The target was a VRR-NUC domain-containing protein from Clostridia, and the sequence used may cover only one domain of it. The site lay along the edge and face of a beta sheet, where aromatic and aliphatic side chains from the strands and a neighboring helix were bordered by lysines and arginines.

Target sequence: MPKKHFEPENKIEKWLNEQVRKLGGKSYKFISPGNPGVPDRIYLFPGGKVYFVELKRIIGKLSNVQVWQREQFRQMGVDVKVIYGMDQAKEFVKELKHEVCTTQLPSICNQ

Starting minibinder, 74 residues: QKYEFPYINVDAGVDKYGYYAILLVRDKNGRNFVLEVAIDPDMSYKELRKLAKRIAQEQFPGSELLMVFRAKLD

Modelled complex:
Amino acid sequence: MPKKHFEPENKIEKWLNEQVRKLGGKSYKFISPGNPGVPDRIYLFPGGKVYFVELKRIIGKLSNVQVWQREQFRQMGVDVKVIYGMDQAKEFVKELKHEVCTTQLPSICNQ
Amino acid sequence: QKYEFPYINVDAGVDKYGYYAILLVRDKNGRNFVLEVAIDPDMSYKELRKLAKRIAQEQFPGSELLMVFRAKLD
């Protein structure tokens, strides 16, 4: 019997990047050095919407530096979205679709 | 389908291997904007901040440059 297996982080990442692009967004990888604890991903959408995303396997945790850096972003009014596993990635895409359709690019969704 | 880019792609005359500076800018009215600037991968941090400050003022006079990030488009 095949066992259900949660997706590795890199497969979830590749899937999420493609979903972002399908919604008209751009996908970037953060380039370290000098910025410890920054999230892995930046997604940009028309209308100036930016999503900073830290992707983890379902059992992953934020490091102390990641927690600290997330608070620095929050103080500037920027939320860092932390996504644990494929199911949460799918929920994030649903949120993106809602945001894109209702606030930034209604024409994409009114086809 | 029409597609609008509210952020600015600025070609700084560098080799585009998908390396960018992502600028978070707050205009004089308190609205946040994202500027996307193609950069040389070898650009120093000092050069990057100088470029970012210049571009933010050119695109949004009176704006505040909140953050500058290095990123690779993939």
């Amino acid at each position: 019997m095949p066992k259900k297996h949660f997706e590795p982080e890199n497969k979830i990442e590749k899937w999420l990047n493609e979903q972002v692009r399908k919604l008209g967004g751009k996908s970037y990888k953060f380039i370290s050095p000098g910025n410890p604890g920054v999230p892995d991903r930046i997604y940009l959408f028309p209308g100036g919407k930016v999503y900073f995303v830290e992707l983890k396997r379902i059992i992953g945790k934020l490091s102390n530096v990641q927690v600290w850096q997330r608070e620095q972003f929050r103080q500037m009014g920027v939320d860092v979205k932390v996504i644990y596993g494929m199911d949460q990635a799918k929920e994030f895409v649903k949120e993106l679709k809602h945001e894109v359709c209702t606030t930034q690019l209604p024409s994409i969704c009114n086809q | 389908q029409k597609y609008e880019f509210p952020y600015i792609n600025v070609d700084a005359g560098v080799d585009k291997y998908g390396y960018y500076a992502i600028l978070l800018v707050r205009d004089k009215n308190g609205r946040n904007f994202v500027l996307e600037v193609a950069i040389d991968p070898d650009m120093s941090y000092k050069e990057l901040r100088k470029l970012a400050k210049r571009i933010a003022q050119e695109q949004f006079p009176g704006s505040e440059l909140l953050m500058v990030f290095r990123a690779k488009l993939d």

All structures and changes in binding described here came from computation, not experiment. Each variant was built on and compared with the reference, meaning the best design up to that point.

At the start, the binder's third strand paired with the target's sheet, Arg70 and Lys72 making backbone hydrogen bonds to target Ile31 and Lys29. Binder Phe69 sat among target Phe30, Phe52 and Phe73, while binder Tyr20, Ile22, Glu36, Ala71 and Leu73 gathered around target Tyr28.

Variant Glu4Met+Lys72Gly+Asp74Glu was predicted to behave as a compromised binder, and it could not be placed reliably on the target. Binder Glu4 had no regular partner, but Lys72 had paired with target Lys29, and the terminal Asp74 had bonded to target Arg21, Ser27 and Arg41. Glycine may have loosened the strand, or the longer glutamate may have misplaced the charge.

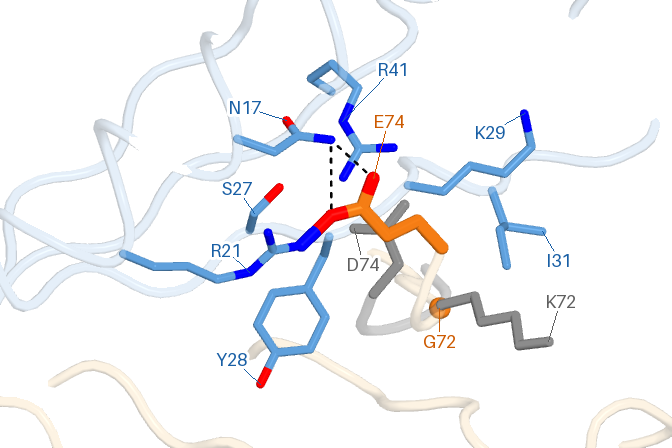
Asp74Glu and Lys72Gly near target Arg21, Ser27, Lys29 and Arg41, with old side chains in gray, new ones in orange and target residues in blue. In every panel, a dashed line is a polar contact in that particular model; the discussion ignores those that don't recur across predictions.

The expectation for Ala71Tyr was that it weakened binding. The alanine, in the binder's third strand, had rested against target Tyr28, and no dependable complex emerged with tyrosine. Strand pairing holds the two backbones close here, so there was probably too little room for a ring.

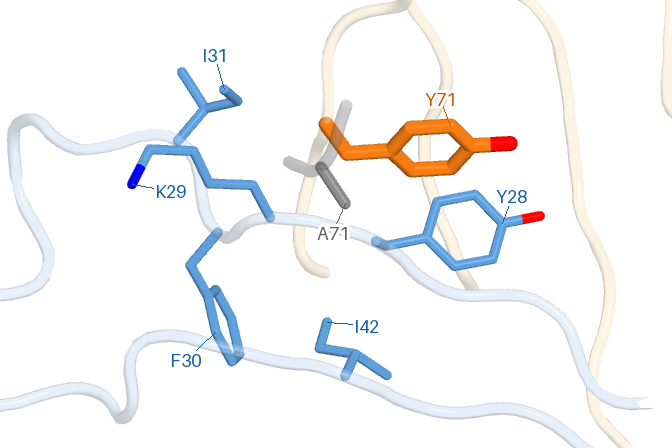
Ala71Tyr laid onto the reference pose, beside target Tyr28, Phe30 and Ile42.

The computed effect of Phe69Lys+Ala71Ile on binding was detrimental, and the binding mode became uncertain. Lysine put a charge where binder Phe69 had met target Phe30, Phe52 and Phe73, while isoleucine added branched bulk next to target Tyr28. Either mutation could have been responsible.

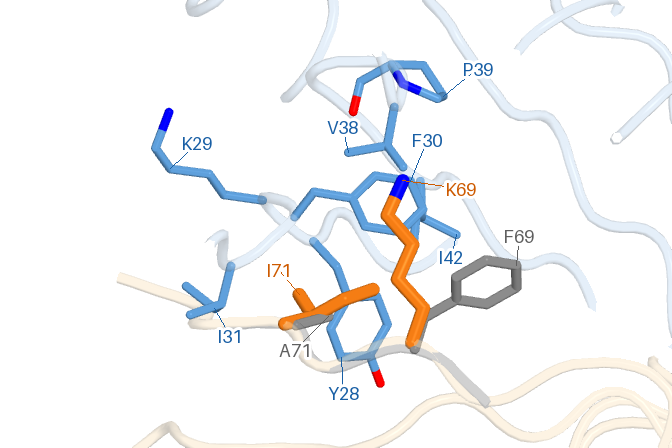
Phe69Lys and Ala71Ile laid onto the reference pose, near target Tyr28, Phe30, Val38 and Ile42.

The Tyr3Glu+Arg26Gln+Asp74Leu variant was expected to bind less avidly than the reference. Binder Tyr3 had only grazed target Pro46, and binder Arg26 had hydrogen-bonded to the backbone of target Met76. Leucine could not reproduce the salt bridge from binder Asp74 to target Arg41, a plausible cause, although three mutations and an unresolved complex left the question open.

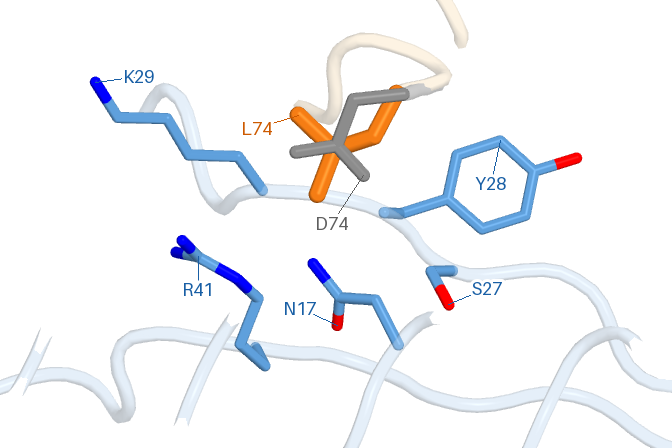
Asp74Leu with target Asn17, Ser27 and Arg41.

When Glu4Pro was introduced, the modelled complex was about as tight as before, and the mutation was not kept. The glutamate had made no lasting contact from its binder loop, and proline merely brushed target Lys49. Elsewhere, binder Asn32 gained a hydrogen bond to the backbone of target Met76, perhaps offsetting packing lost by binder Ile22 and Val34.

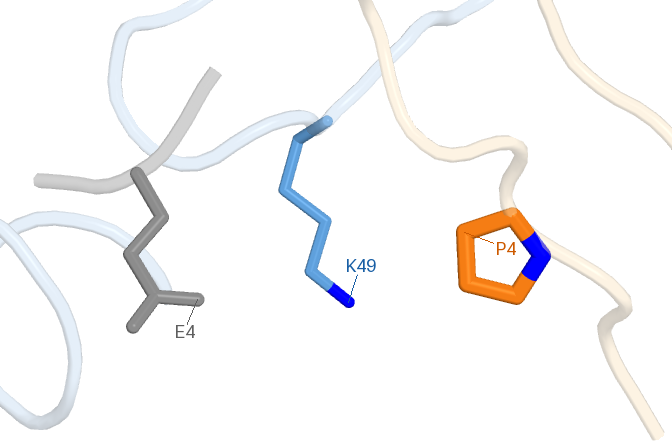
Glu4Pro near target Lys49, with the old binder laid onto the new pose.

The Pro6Lys+Met67Arg+Arg70Ile mutations enhanced predicted affinity, and this variant became the reference. Binder position 6 had no steady partner with either residue. Binder Arg67 stayed against target Met76 but exchanged the methionine's contact with target Phe73 for a hydrogen bond to target Gln69. Binder Ile70 kept the pairing and packing with target Ile31 and added a backbone hydrogen bond to target Ser32. Isoleucine favors strands and suits a nonpolar neighbor, which may have helped, but its contribution was not isolated.

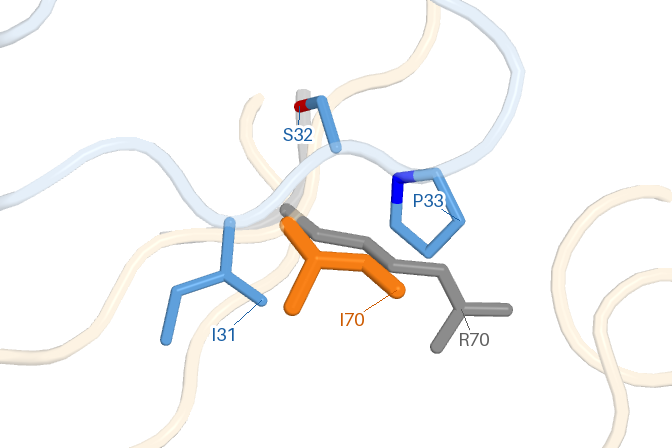
Arg70Ile alongside target Ile31, Ser32 and Pro33.

Variant Arg26Lys behaved, in the prediction, as a binder equivalent to the reference. The arginine on the binder's first strand had reached the backbone of target Met76, whereas the shorter lysine found no regular partner. That hydrogen bond apparently mattered little, though arginine was retained.

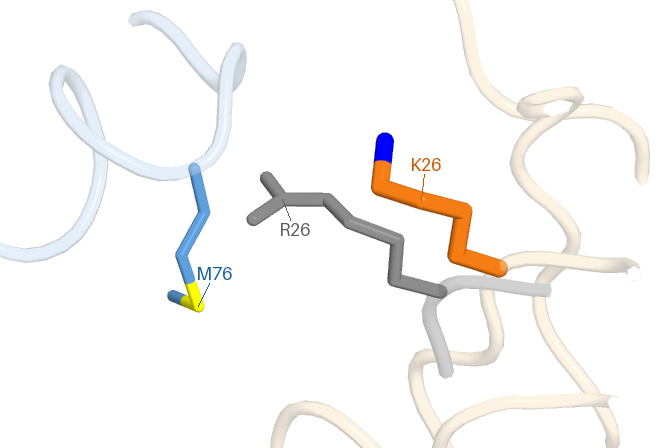
Arg26Lys with target Met76.

Tyr7Asp was expected to leave binding essentially unchanged, and it was not adopted. In this binder loop, the tyrosine's light contact with target Lys26 gave way to a salt bridge. The cost of drawing both charges away from water may have cancelled their attraction.

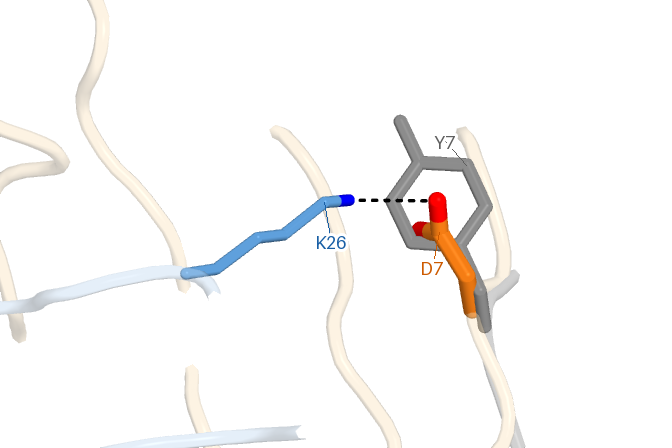
Tyr7Asp with target Lys26.

The predicted effect of Asp11Pro+Ala12Ile was favorable, and both mutations were carried forward. Neither of these binder loop residues had engaged the target, and afterward only Pro11 did, skimming target Lys26. Elsewhere, binder Tyr7, Ile22 and Ala71 gained contacts with target Gly48, Tyr28 and Phe30, respectively, while binder Ile22 lost target Ile42 and binder Ile70 lost its bond to target Ser32. The benefit was probably indirect, perhaps through a stiffer or reshaped loop.

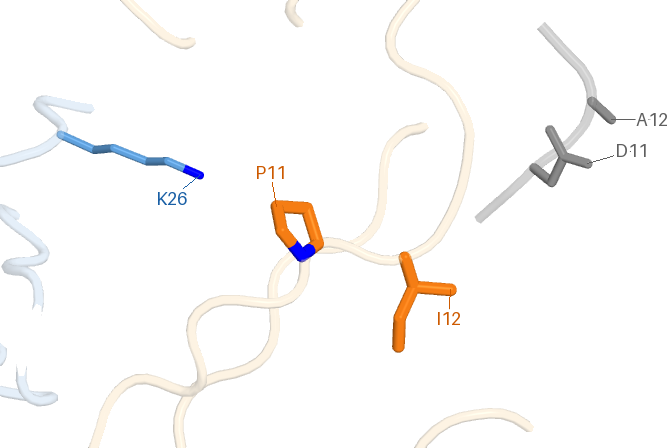
Asp11Pro and Ala12Ile near target Lys26, with the old binder laid onto the new pose.

The Leu73Glu variant was predicted to bind less avidly than the reference. Both side chains lay against target Tyr28 from the end of the binder's third strand, but a carboxylate is presumably a poorer partner for that ring than leucine. Binder Tyr7 also lost contact with target Phe45.

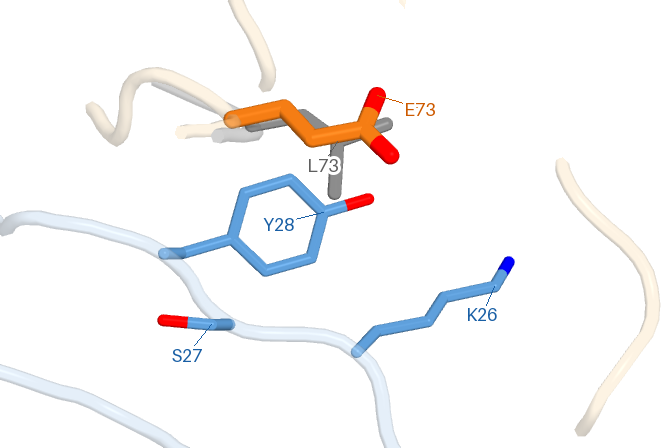
Leu73Glu beside target Lys26, Ser27 and Tyr28.

When Pro11Ser+Tyr19Trp+Ala71Phe was introduced, the computed complex was far weaker and had no well-defined arrangement. Binder Pro11 and Tyr19 had been at the fringe of the interface, while binder Ala71 had fitted against target Tyr28 and Phe30. Crowding by phenylalanine would agree with the Ala71Tyr result, although the other mutations may have contributed.

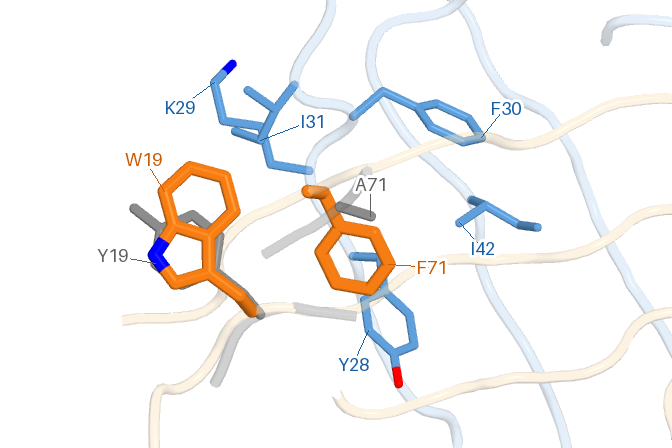
Ala71Phe and Tyr19Trp laid onto the reference pose, near target Tyr28, Phe30 and Ile31.

The Leu24Phe mutation sharply reduced predicted affinity. From the binder's first strand, leucine had contacted target Phe52 and Met76. Phenylalanine kept both and reached target Phe73, and binder Ile70 regained its bond to target Ser32. The contacts therefore did not explain the loss, though the rigid ring may have strained the fit.

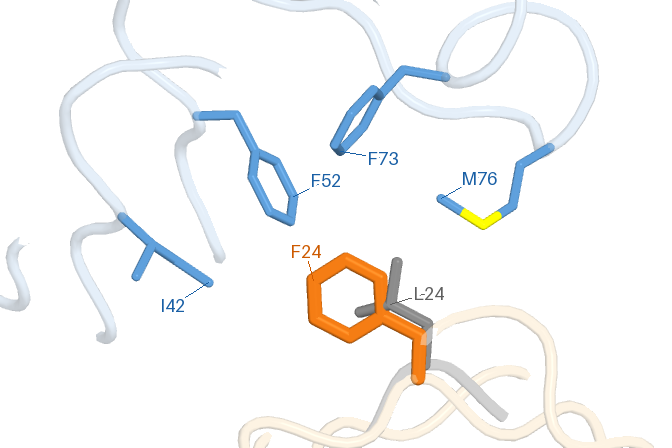
Leu24Phe among target Ile42, Phe52, Phe73 and Met76.

Variant Lys6His+Phe69Leu was modelled as a binder on a par with the reference, which stayed in place. Histidine at binder position 6 made the same glancing contacts as lysine with target Gly48 and Val50. Binder Leu69 still met target Phe30 and Phe73, trading target Val38 for Asn35, which suggested that an aliphatic side chain could serve this aromatic patch.

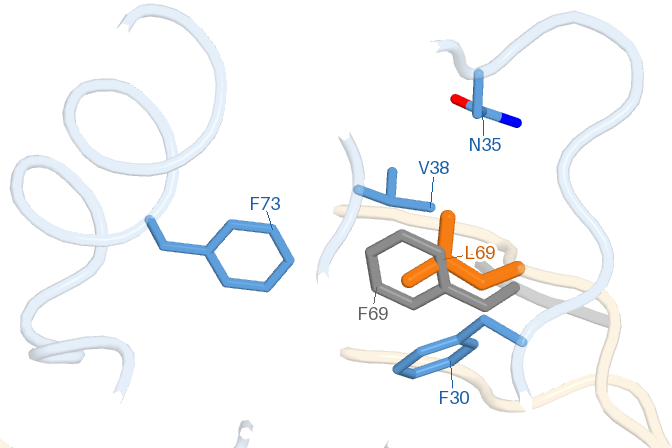
Phe69Leu with target Phe30, Asn35, Val38 and Phe73.

The prediction for Ile22Val+Asp74Asn was that it greatly weakened binding, and no trustworthy pose was found. Binder Ile22 had leaned on target Tyr28. Binder Asp74 had hydrogen-bonded to target Asn17 and Ser27 and formed salt bridges with target Arg21 and Arg41. Asparagine has a similar shape without the charge, so losing those bridges was a likely cause, but the shorter valine could not be excluded.

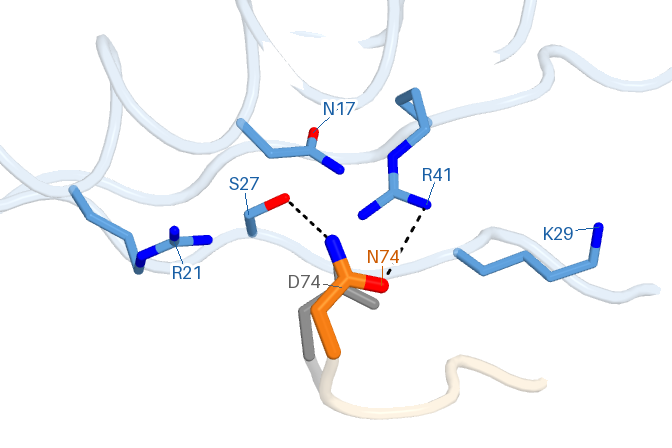
Asp74Asn among target Asn17, Arg21, Ser27 and Arg41.

The effect of Phe5Gln on computed binding was unfavorable. The phenylalanine, in the binder's N-terminal loop, had packed against target Val78, whereas glutamine made only faint contact with target Gly77 and Val78. Binder Glu4 also lost its salt bridge to target Lys49, and binder Tyr7 its contact with target Phe45. The hydrophobic ring seemed to help seat this stretch of loop.

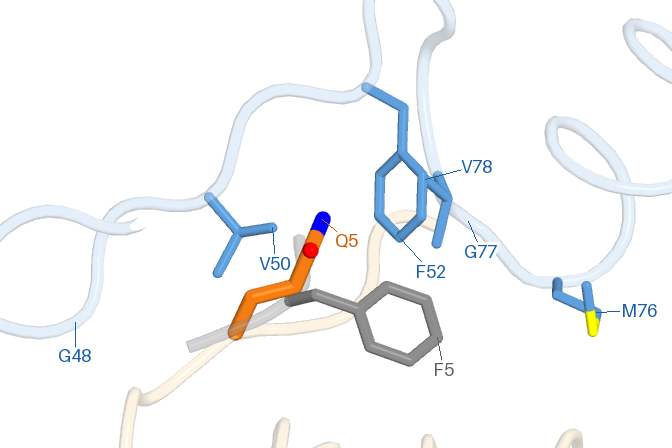
Phe5Gln near target Val50, Gly77 and Val78.

The Tyr7Phe+Phe69Leu variant was expected to bind about as well as the reference and was set aside. Binder Phe7 kept its contacts with target Leu44 and Gly48, including the backbone bond, but lost the tyrosine's hydrogen bond to target Lys26 and its packing with target Phe45. Binder Asn9 bonded to that lysine instead, possibly compensating. Binder Leu69 again lay against target Phe30 and Phe73.

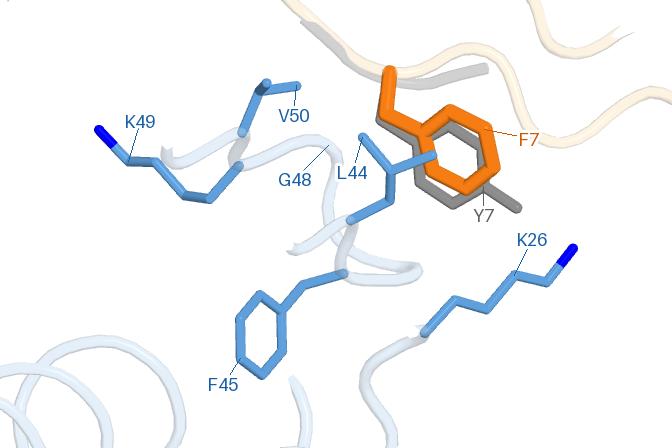
Tyr7Phe with target Lys26, Leu44, Phe45 and Gly48.

With Lys6Phe+Glu36Tyr+Ile70Tyr introduced, the predicted complex was much weaker and its geometry uncertain. Glu36, on the binder's second strand, had formed a salt bridge with target Lys26 and a hydrogen bond with target Tyr28, and a bulky neutral ring may have disrupted both. Binder Lys6 had been peripheral, but replacing binder Ile70 could also have disturbed the pairing with target Ile31.

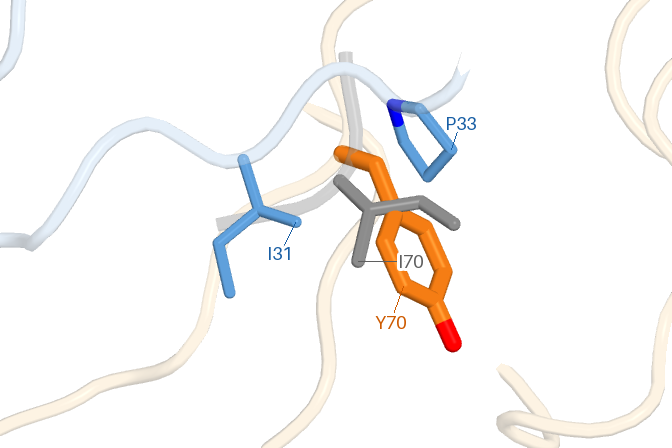
Ile70Tyr beside target Ile31 and Pro33.

The Glu36Asp mutation enhanced modelled affinity and entered the reference. Aspartate preserved the salt bridge to target Lys26, the hydrogen bond to target Tyr28 and the packing with target Tyr28 and Leu44. Binder Phe5 and Lys6 gained contacts with target Gly77 and Gly48, and binder Asn9 bonded to target Lys26, while binder Leu66 left target Met76. The shorter acid may have let the N-terminal loop settle closer.

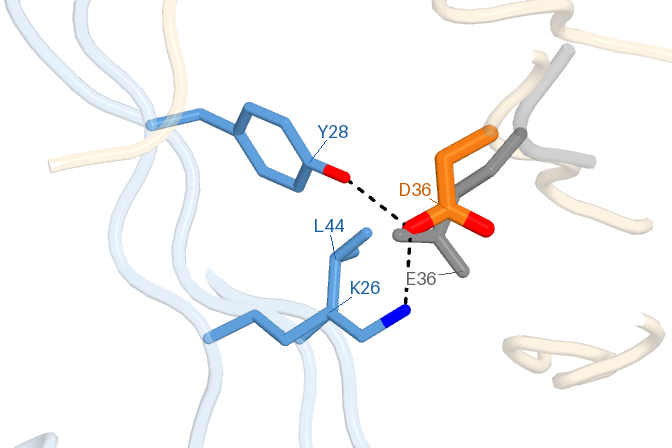
Glu36Asp with target Lys26, Tyr28 and Leu44.

Variant Lys2Arg was predicted to behave much like the reference and was not kept. Near the binder's N terminus, lysine had only brushed target Gln75 and Gly77, and arginine made no persistent contact, consistent with a position that contributed little.

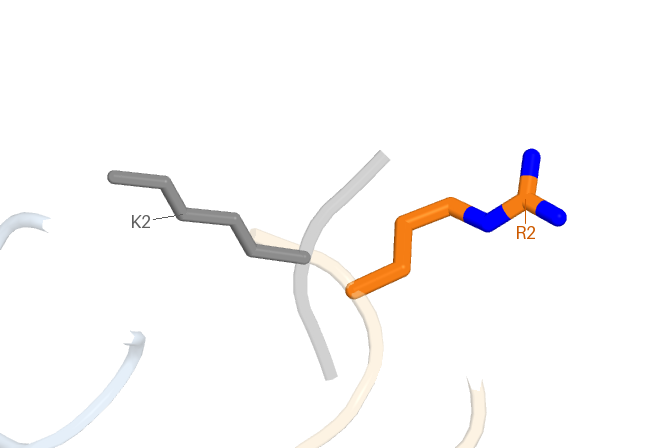
Lys2Arg with the old binder laid onto the new pose and no target residue close enough to be drawn.

The best design overall carried Pro6Lys+Asp11Pro+Ala12Ile+Glu36Asp+Met67Arg+Arg70Ile. It was predicted to bind far better than the starting design, with a confidently modelled interface.

Final sequence: QKYEFKYINVPIGVDKYGYYAILLVRDKNGRNFVLDVAIDPDMSYKELRKLAKRIAQEQFPGSELLRVFIAKLD

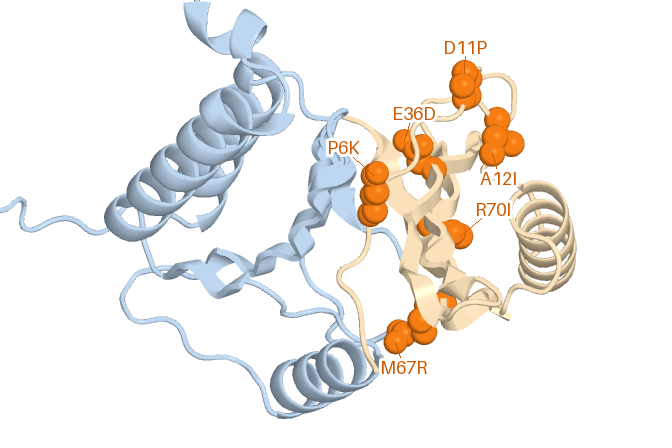
The whole final complex, with the target in pale blue, the binder in pale orange and side chains that differ from the start as orange spheres.

The predictions favored a binder that extended the target's sheet through backbone bonds from positions 70, 72 and 74 to target Ile31, Lys29 and Ser27. Along that binder strand they favored phenylalanine or leucine at 69, a small alanine at 71 and a nonpolar leucine at 73. Short acids suited the target's basic residues, with binder Asp74 engaging target Arg21 and Arg41, and binder Asp36 engaging target Lys26 as well as Tyr28. Binder Leu24 covered target Phe52 and Met76, and binder Phe5 covered target Val78. Binder Lys6, Arg67 and Ile70 were favored as one group, and Pro11 and Ile12 as another.

The predictions argued against a large ring at binder position 24 or 71, an acid at 73 and a polar replacement for Phe5. Every variant that replaced binder Asp74 also fared worse, though none did so in isolation. Extra contacts alone did not ensure better predicted binding, which seemed to depend more on side chains of the right size and charge for their place.